# Side-chain substitutions in a minibinder for bacterial 8-oxo-dGTP diphosphatase

The target is a bacterial 8-oxo-dGTP diphosphatase.

Target sequence: MNHPSTMPNGHAIVRVTAAVIVKDGTILIAQRGRSDRMAGLWEFPGGKVEAGETPQQCLRRELCEELAMNADIGRHLGTSRYHYDHMSIELIAYRAYWDGQPFRLITHQDFCWVTPKQLADYAFTPADLPFVQLLASGSISLF

Starting binder sequence: QKSPENFNGKEKIIYNTLKKIIKKLEKMNLDDETKALLIEFKYYAEHGVFKAAIAYLIAILRLLQ

Predicted starting complex, target first:
């Protein structure tokens, strides 16, 4: 069942972007940094969409800010929702094409290249888990 | 995928410790984010994926500070 962009009675919906970056059959995941509220949990790189930008512009900006990464934002892979009692996360995932140049961890504490099957070995933020399940099941074509 | 009845001796010791922690957390008034992490902590502990379970526990403890 598709969820509306806003919930009745002022329940907020926060739009967050996520990048699926592929190298040699693996996907980039990053570990949230030590100053972060959910430090130590894993995620797909990305961030909250700000006023005045498209989700694609957001994702390009976030990859630069978090990883010093130049990436071309490709097709929309899917949108998943995670519901907390008082707000919901709408995760908007894109295929992103890393240019192969060295990147560095600006906000994250670690990163890893993992196969879709290996995703089950990592503790992801709850908001990313619905999308992790889509990737792990093979429901999303990445190639 | 394992379940607790199939854990070996070391796994049973680890799980029994985590289970006590889970029971204590389930009795607390937790905010939405911590409740979400508790669900994942319990799931991974019950399936013997203790590295991931411990990662969720650590995240829970940070939110409770």
């Amino acid at each position: 069942m598709n969820h509306p962009s806003t919930m009745p009675n002022g329940h907020a919906i926060v739009r967050v972007t996520a990048a699926v970056i592929v190298k040699d059959g693996t996907i980039l995941i990053a570990q949230r940094g030590r100053s972060d509220r959910m430090a130590g949990l894993w995620e797909f790189p990305g961030g909250k969409v700000e006023a005045g930008e498209t989700p694609q512009q957001c994702l390009r900006r976030e990859l630069c800010e978090e990883l010093a990464m130049n990436a071309d934002i490709g097709r929309h892979l899917g949108t998943s929702r995670y519901h907390y009692d008082h707000m919901s996360i709408e995760l908007i995932a894109y295929r992103a094409y890393w240019d192969g140049q060295p990147f560095r961890l600006i906000t994250h504490q670690d990163f890893c290249w993992v196969t879709p099957k290996q995703l089950a070995d990592y503790a992801f933020t709850p908001a990313d888990l619905p999308f992790v399940q889509l990737l792990a099941s093979g429901s999303i074509s990445l190639f | 995928q394992k379940s607790p009845e199939n854990f070996n001796g070391k796994e049973k010791i680890i799980y029994n410790t985590l289970k006590k922690i889970i029971k204590k957390l389930e009795k607390m008034n937790l905010d939405d984010e911590t409740k979400a992490l508790l669900i994942e902590f319990k799931y991974y502990a019950e399936h013997g994926v203790f590295k991931a379970a411990i990662a969720y526990l650590i995240a829970i403890l940070r939110l409770l500070q």

All structures and binding effects described here are computed rather than measured, so however plausible, they remain predictions.

## 1. D32S

Binder D32, on helix 2, rests against target Y84 and D85 and hydrogen-bonds to the backbone of D85 and to H86. With serine here, the variant comes out far ahead in the prediction and becomes the working design.

S32 keeps the packing and the bond to D85, although the bonds to H86 go, as does binder K35's salt bridge to D85. Binder A52 now meets target A123. The likely benefit is relief of repulsion: serine is small and polar but puts no negative charge beside D85.

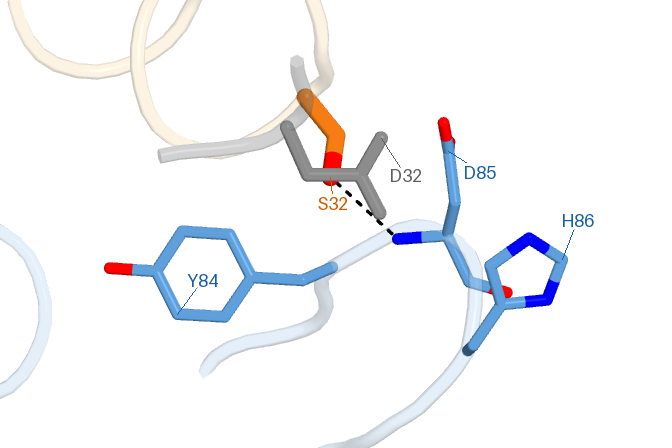
D32S beside target Y84, D85 and H86, with the old side chain gray, the new one orange and target residues blue. Here and below, any dashes link polar atoms that lie close in one sampled model; only those that persist from model to model count as bonds in the text.

## 2. E40Y, Y44H and A55Y

On helix 2, binder E40 lies against target L129, while Y44 grazes A120, Y122 and L129. Binder A55, on helix 3, just reaches target L41 and A123. The prediction puts this variant far behind.

Y40 spreads over target Y82, P126 and L129, Y55 settles against A123, and H44 loses L129. The added packing evidently fails to compensate for some cost, but no single substitution can be blamed.

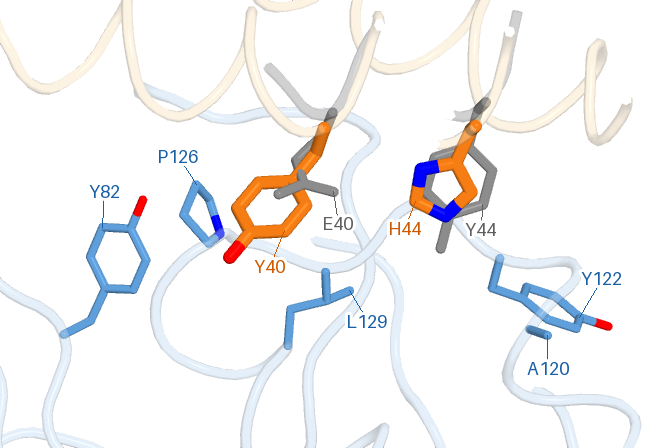
E40Y and Y44H with target Y82, A120, Y122, P126 and L129.

## 3. Y56W

Binder Y56, on helix 3, nestles against target L41, A123 and F124 and hydrogen-bonds to the F124 backbone. Tryptophan comes out far behind in the prediction.

The binder can no longer be placed reliably on the target. Probably the site suits tyrosine's size and hydroxyl, which the larger indole cannot reproduce.

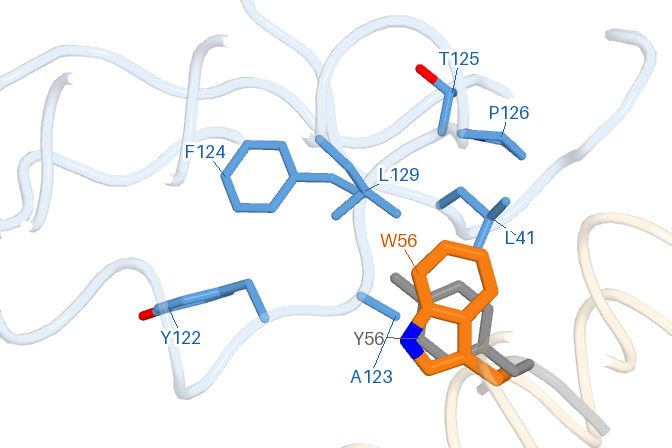
Y56W amid target residues including L41, A123 and F124.

## 4. H47K and V49N

Binder H47, on helix 2, has no consistent partner, and loop residue V49 only brushes target A120 and D121. This variant comes out about level in the prediction and is not carried forward.

K47 and N49 are as loosely engaged as their predecessors, which probably explains the tolerance.

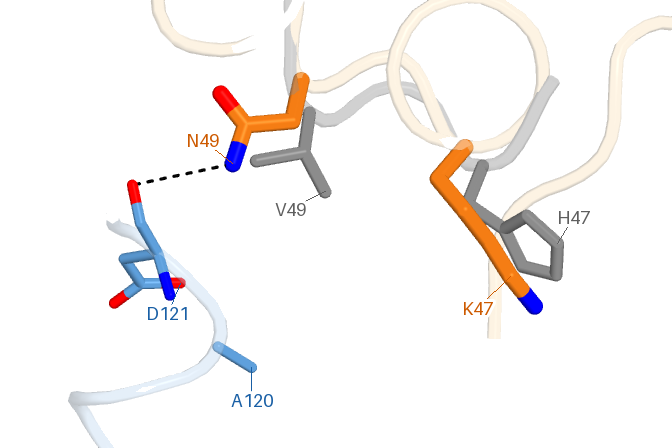
V49N and H47K, shown with target A120 and D121.

## 5. E40K

This substitution reverses the charge of binder E40, which leans on target L129. In the prediction, the variant falls far behind.

K40 still touches L129, so the contacts do not explain the result. Glutamate's negative charge may matter, even without a visible salt bridge.

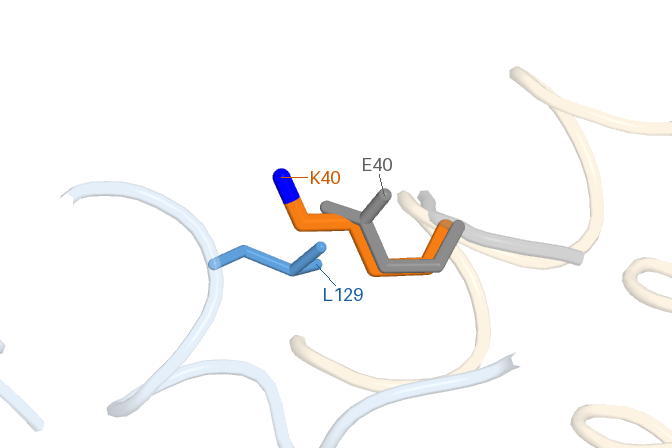
E40K next to target L129.

## 6. D31P, S32R and R62A

Binder D31, in a loop, skims target R37, and S32 holds target Y84 and D85. Binder R62, on helix 3, touches target A39 and hydrogen-bonds to the R34 backbone. Together the substitutions come out far behind in the prediction.

P31 grazes D85, R32 keeps Y84 and a backbone hydrogen bond with D85, and A62 loses steady contact. The lost arginine contacts, crowding at 32 or proline's rigid backbone could each contribute.

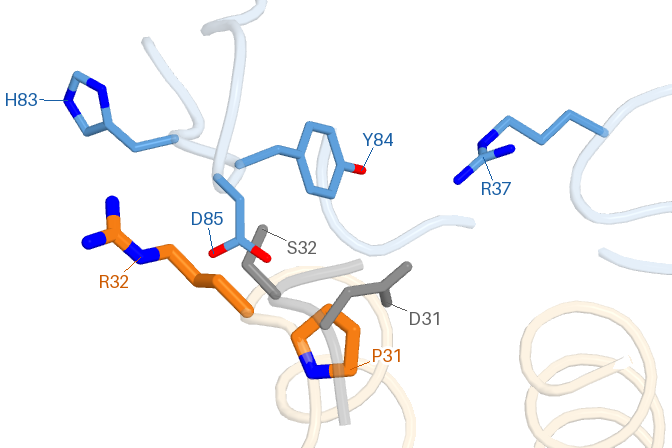
S32R and D31P with target R37, H83, Y84 and D85.

## 7. L37V

Binder L37, on helix 2, sits against target P126. Shortening it to valine leaves the variant far behind in the prediction.

V37 keeps P126, and both it and binder L63 gain target M38, while binder A52 loses A123. These contacts offer no clear explanation. Valine branches close to the backbone and suits helices less well than leucine, so it may disturb how helix 2 sits.

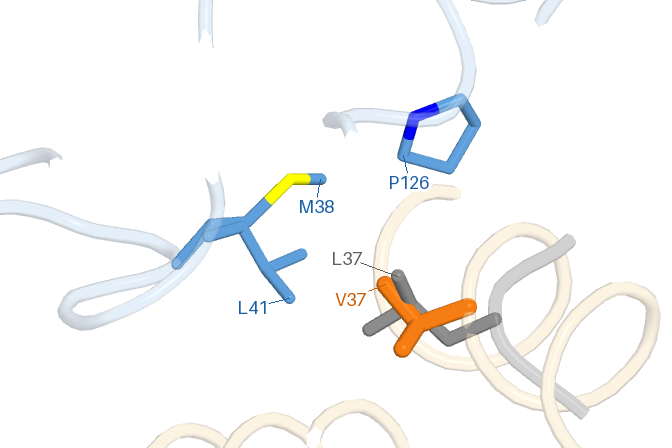
L37V with target M38, L41 and P126.

## 8. D31L, L37M and R62T

Binder D31 lightly touches target R37, L37 meets target P126, and R62 engages target R34 and A39. This combination lands far behind in the prediction.

No dependable bound arrangement emerges. Flexible methionine may fit less snugly than leucine, and threonine lacks arginine's reach, but their effects cannot be separated from that of D31L.

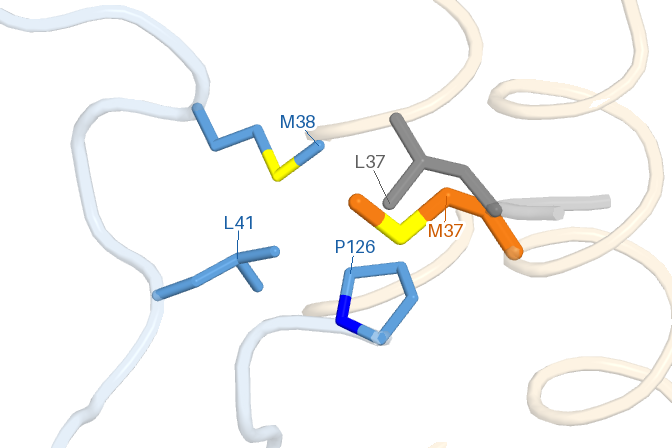
L37M with target M38, L41 and P126.

## 9. L37M and Y56G

Binder L37 covers target P126, while Y56 lies against target L41, A123 and F124. The prediction places the pair of substitutions far behind.

The binder's position on the target becomes uncertain. Glycine removes the ring and its hydroxyl and tends to loosen helices, making it a plausible cause, although L37M may share the blame.

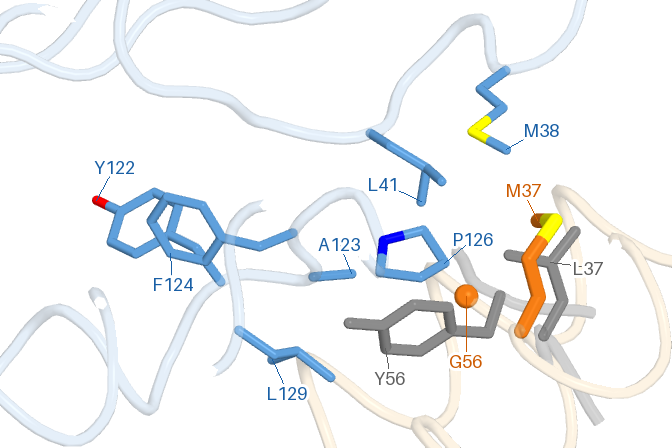
Y56G and L37M with target residues including M38, L41, A123, F124 and P126.

## 10. E40W and Y44I

Binder E40 contacts target L129, and Y44 makes glancing contact with A120, Y122 and L129. The variant comes out far behind in the prediction.

W40 reaches target L129 and Q133, whereas I44 finds no lasting partner. As in variant 2, a large aromatic at 40 touches more surface without a net benefit, possibly because glutamate's charge is gone. Both variants also alter 44, however.

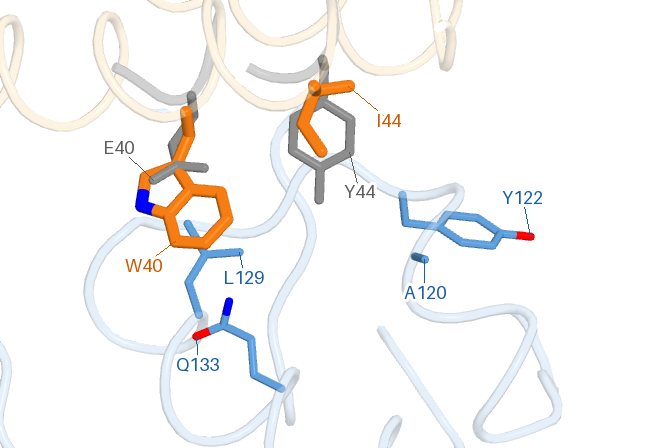
E40W and Y44I with target A120, Y122, L129 and Q133.

## 11. A52Y

Binder A52, on helix 3, sets its methyl group against target A123. Tyrosine here drops the variant far behind in the prediction.

Y52 contacts target A120, D121 and Y122 and hydrogen-bonds to their backbone. Elsewhere, binder K35, A36 and L37 gain target D85, Y84 and M38 respectively, while S32 stops packing against D85. The richer contacts do not explain the outcome; perhaps the bulky ring shifts the whole binder unfavorably.

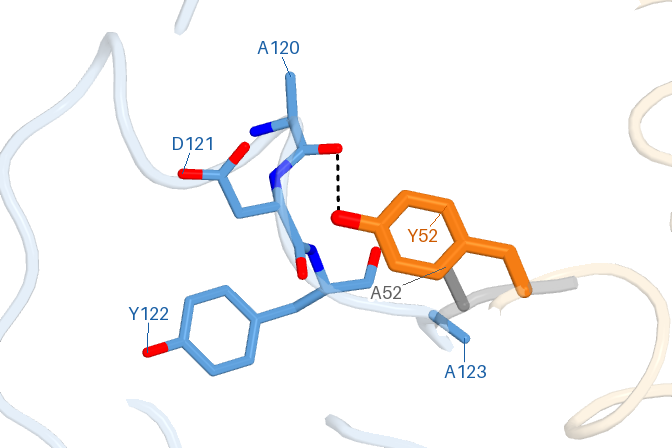
A52Y beside target A120, D121, Y122 and A123.

## 12. E33W and A52N

Binder E33, on helix 2, lies among target R37, M38 and Y84 and forms a salt bridge with R37. Binder A52 touches target A123. This variant comes out ahead in the prediction, and both substitutions join D32S in the working design.

W33 gives up the salt bridge but extends its packing to target M87. N52 keeps A123 and hydrogen-bonds to the A120 backbone. Binder K35, A36 and L37 gain the same partners as in variant 11. An indole plausibly suits the methionine and tyrosine surroundings, but this variant alone cannot divide the credit.

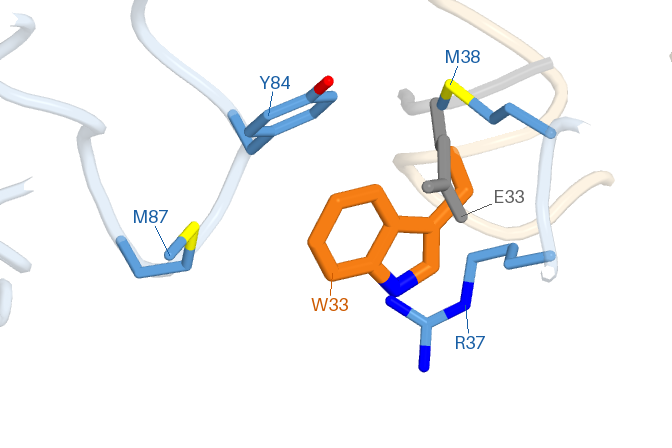
E33W among target R37, M38, Y84 and M87.

## 13. L37K and Y56R

Binder L37 now touches target M38 and P126, and Y56 still engages target L41, A123 and F124. With both replaced, the variant ends up far behind in the prediction.

The modelled complex is too uncertain to read contacts from. Burying positive charges against this largely nonpolar surface would probably be costly, since they must shed water without gaining a partner.

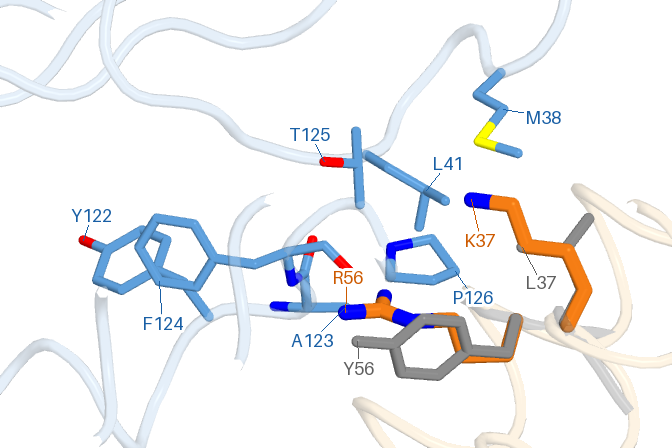
Y56R and L37K laid onto the earlier design's pose, with target residues including M38, L41, F124 and P126.

## 14. W33E

Binder W33, which spans target R37, M38, Y84 and M87, returns to glutamate while N52 stays. The prediction has this variant behind the working design.

E33 regains the R37 salt bridge and loses M87. With N52 present, tryptophan is therefore preferred, probably because its broader packing outweighs the charge pair.

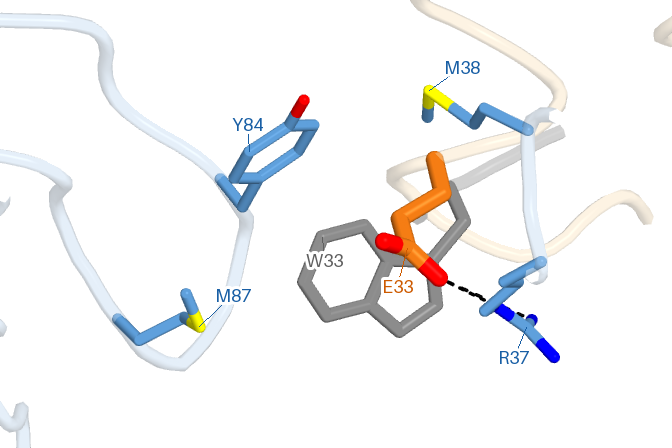
W33E with target R37, M38, Y84 and M87.

## 15. W33E, Y44K and N52A

Binder W33 covers target R37, M38, Y84 and M87, and Y44 now only brushes L129. Binder N52 touches target A123 and bonds to the A120 backbone. The variant comes out ahead in the prediction and becomes the working design.

K44 hydrogen-bonds to the A120 backbone, E33 recovers its salt bridge, and A52 fits against target Y122 and A123. Binder V49 settles onto target D121, while K35 loses D85 and A36 loses Y84.

Because 33 and 52 revert, this sequence differs from variant 1 only by Y44K, so lysine accounts for the advance over that design. Its long, flexible chain probably brings an amino group to a backbone carbonyl that tyrosine does not engage.

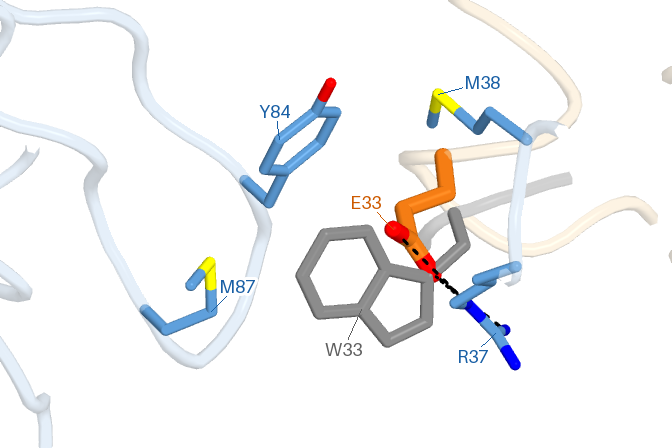
W33E, one substitution of this variant, with target R37, M38, Y84 and M87.

## 16. E40D

Binder E40, still against target L129, is shortened by a methylene group but keeps its charge. Aspartate comes out behind in the prediction and is not kept.

D40 also touches L129, so the contacts leave the difference unexplained. Taken with the other substitutions here, it suggests that charge alone is insufficient, and that glutamate's reach or greater helix preference also helps.

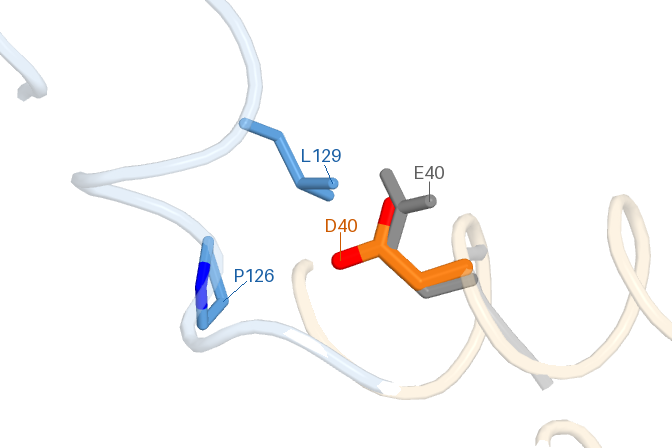
E40D near target P126 and L129.

## What the target wants from a binder

The best design overall is variant 15, which carries D32S and Y44K. It comes out far ahead of the start in the prediction, with a confidently modelled interface.

Final binder sequence: QKSPENFNGKEKIIYNTLKKIIKKLEKMNLDSETKALLIEFKYKAEHGVFKAAIAYLIAILRLLQ

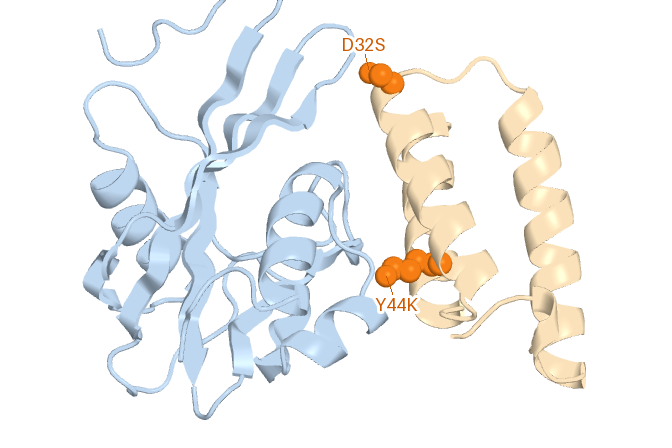
The whole final complex, with the target pale blue, the binder pale orange and side chains that differ from the start as orange spheres.

The predictions favor a nonpolar center built from binder helices 2 and 3. Tyrosine at 56 covers target L41, A123 and F124 and bonds to the F124 backbone, while leucine at 37 meets M38 and P126. Binder A36, A59 and L63 add packing, though none is varied here.

Around that center, they favor a small, neutral hydrogen-bonding residue at 32 beside target D85, glutamate at 40 against L129, and lysine at 44 reaching the A120 backbone. Binder position 33 accommodates glutamate, paired with target R37, or tryptophan, which does better when 52 is asparagine. Position 52 suits a modest side chain.

The predictions argue against a negative charge at 32, a bulky ring at 52, and every replacement tried for L37, E40 or Y56, even conservative ones. Extra contacts alone are a poor guide to better predicted binding.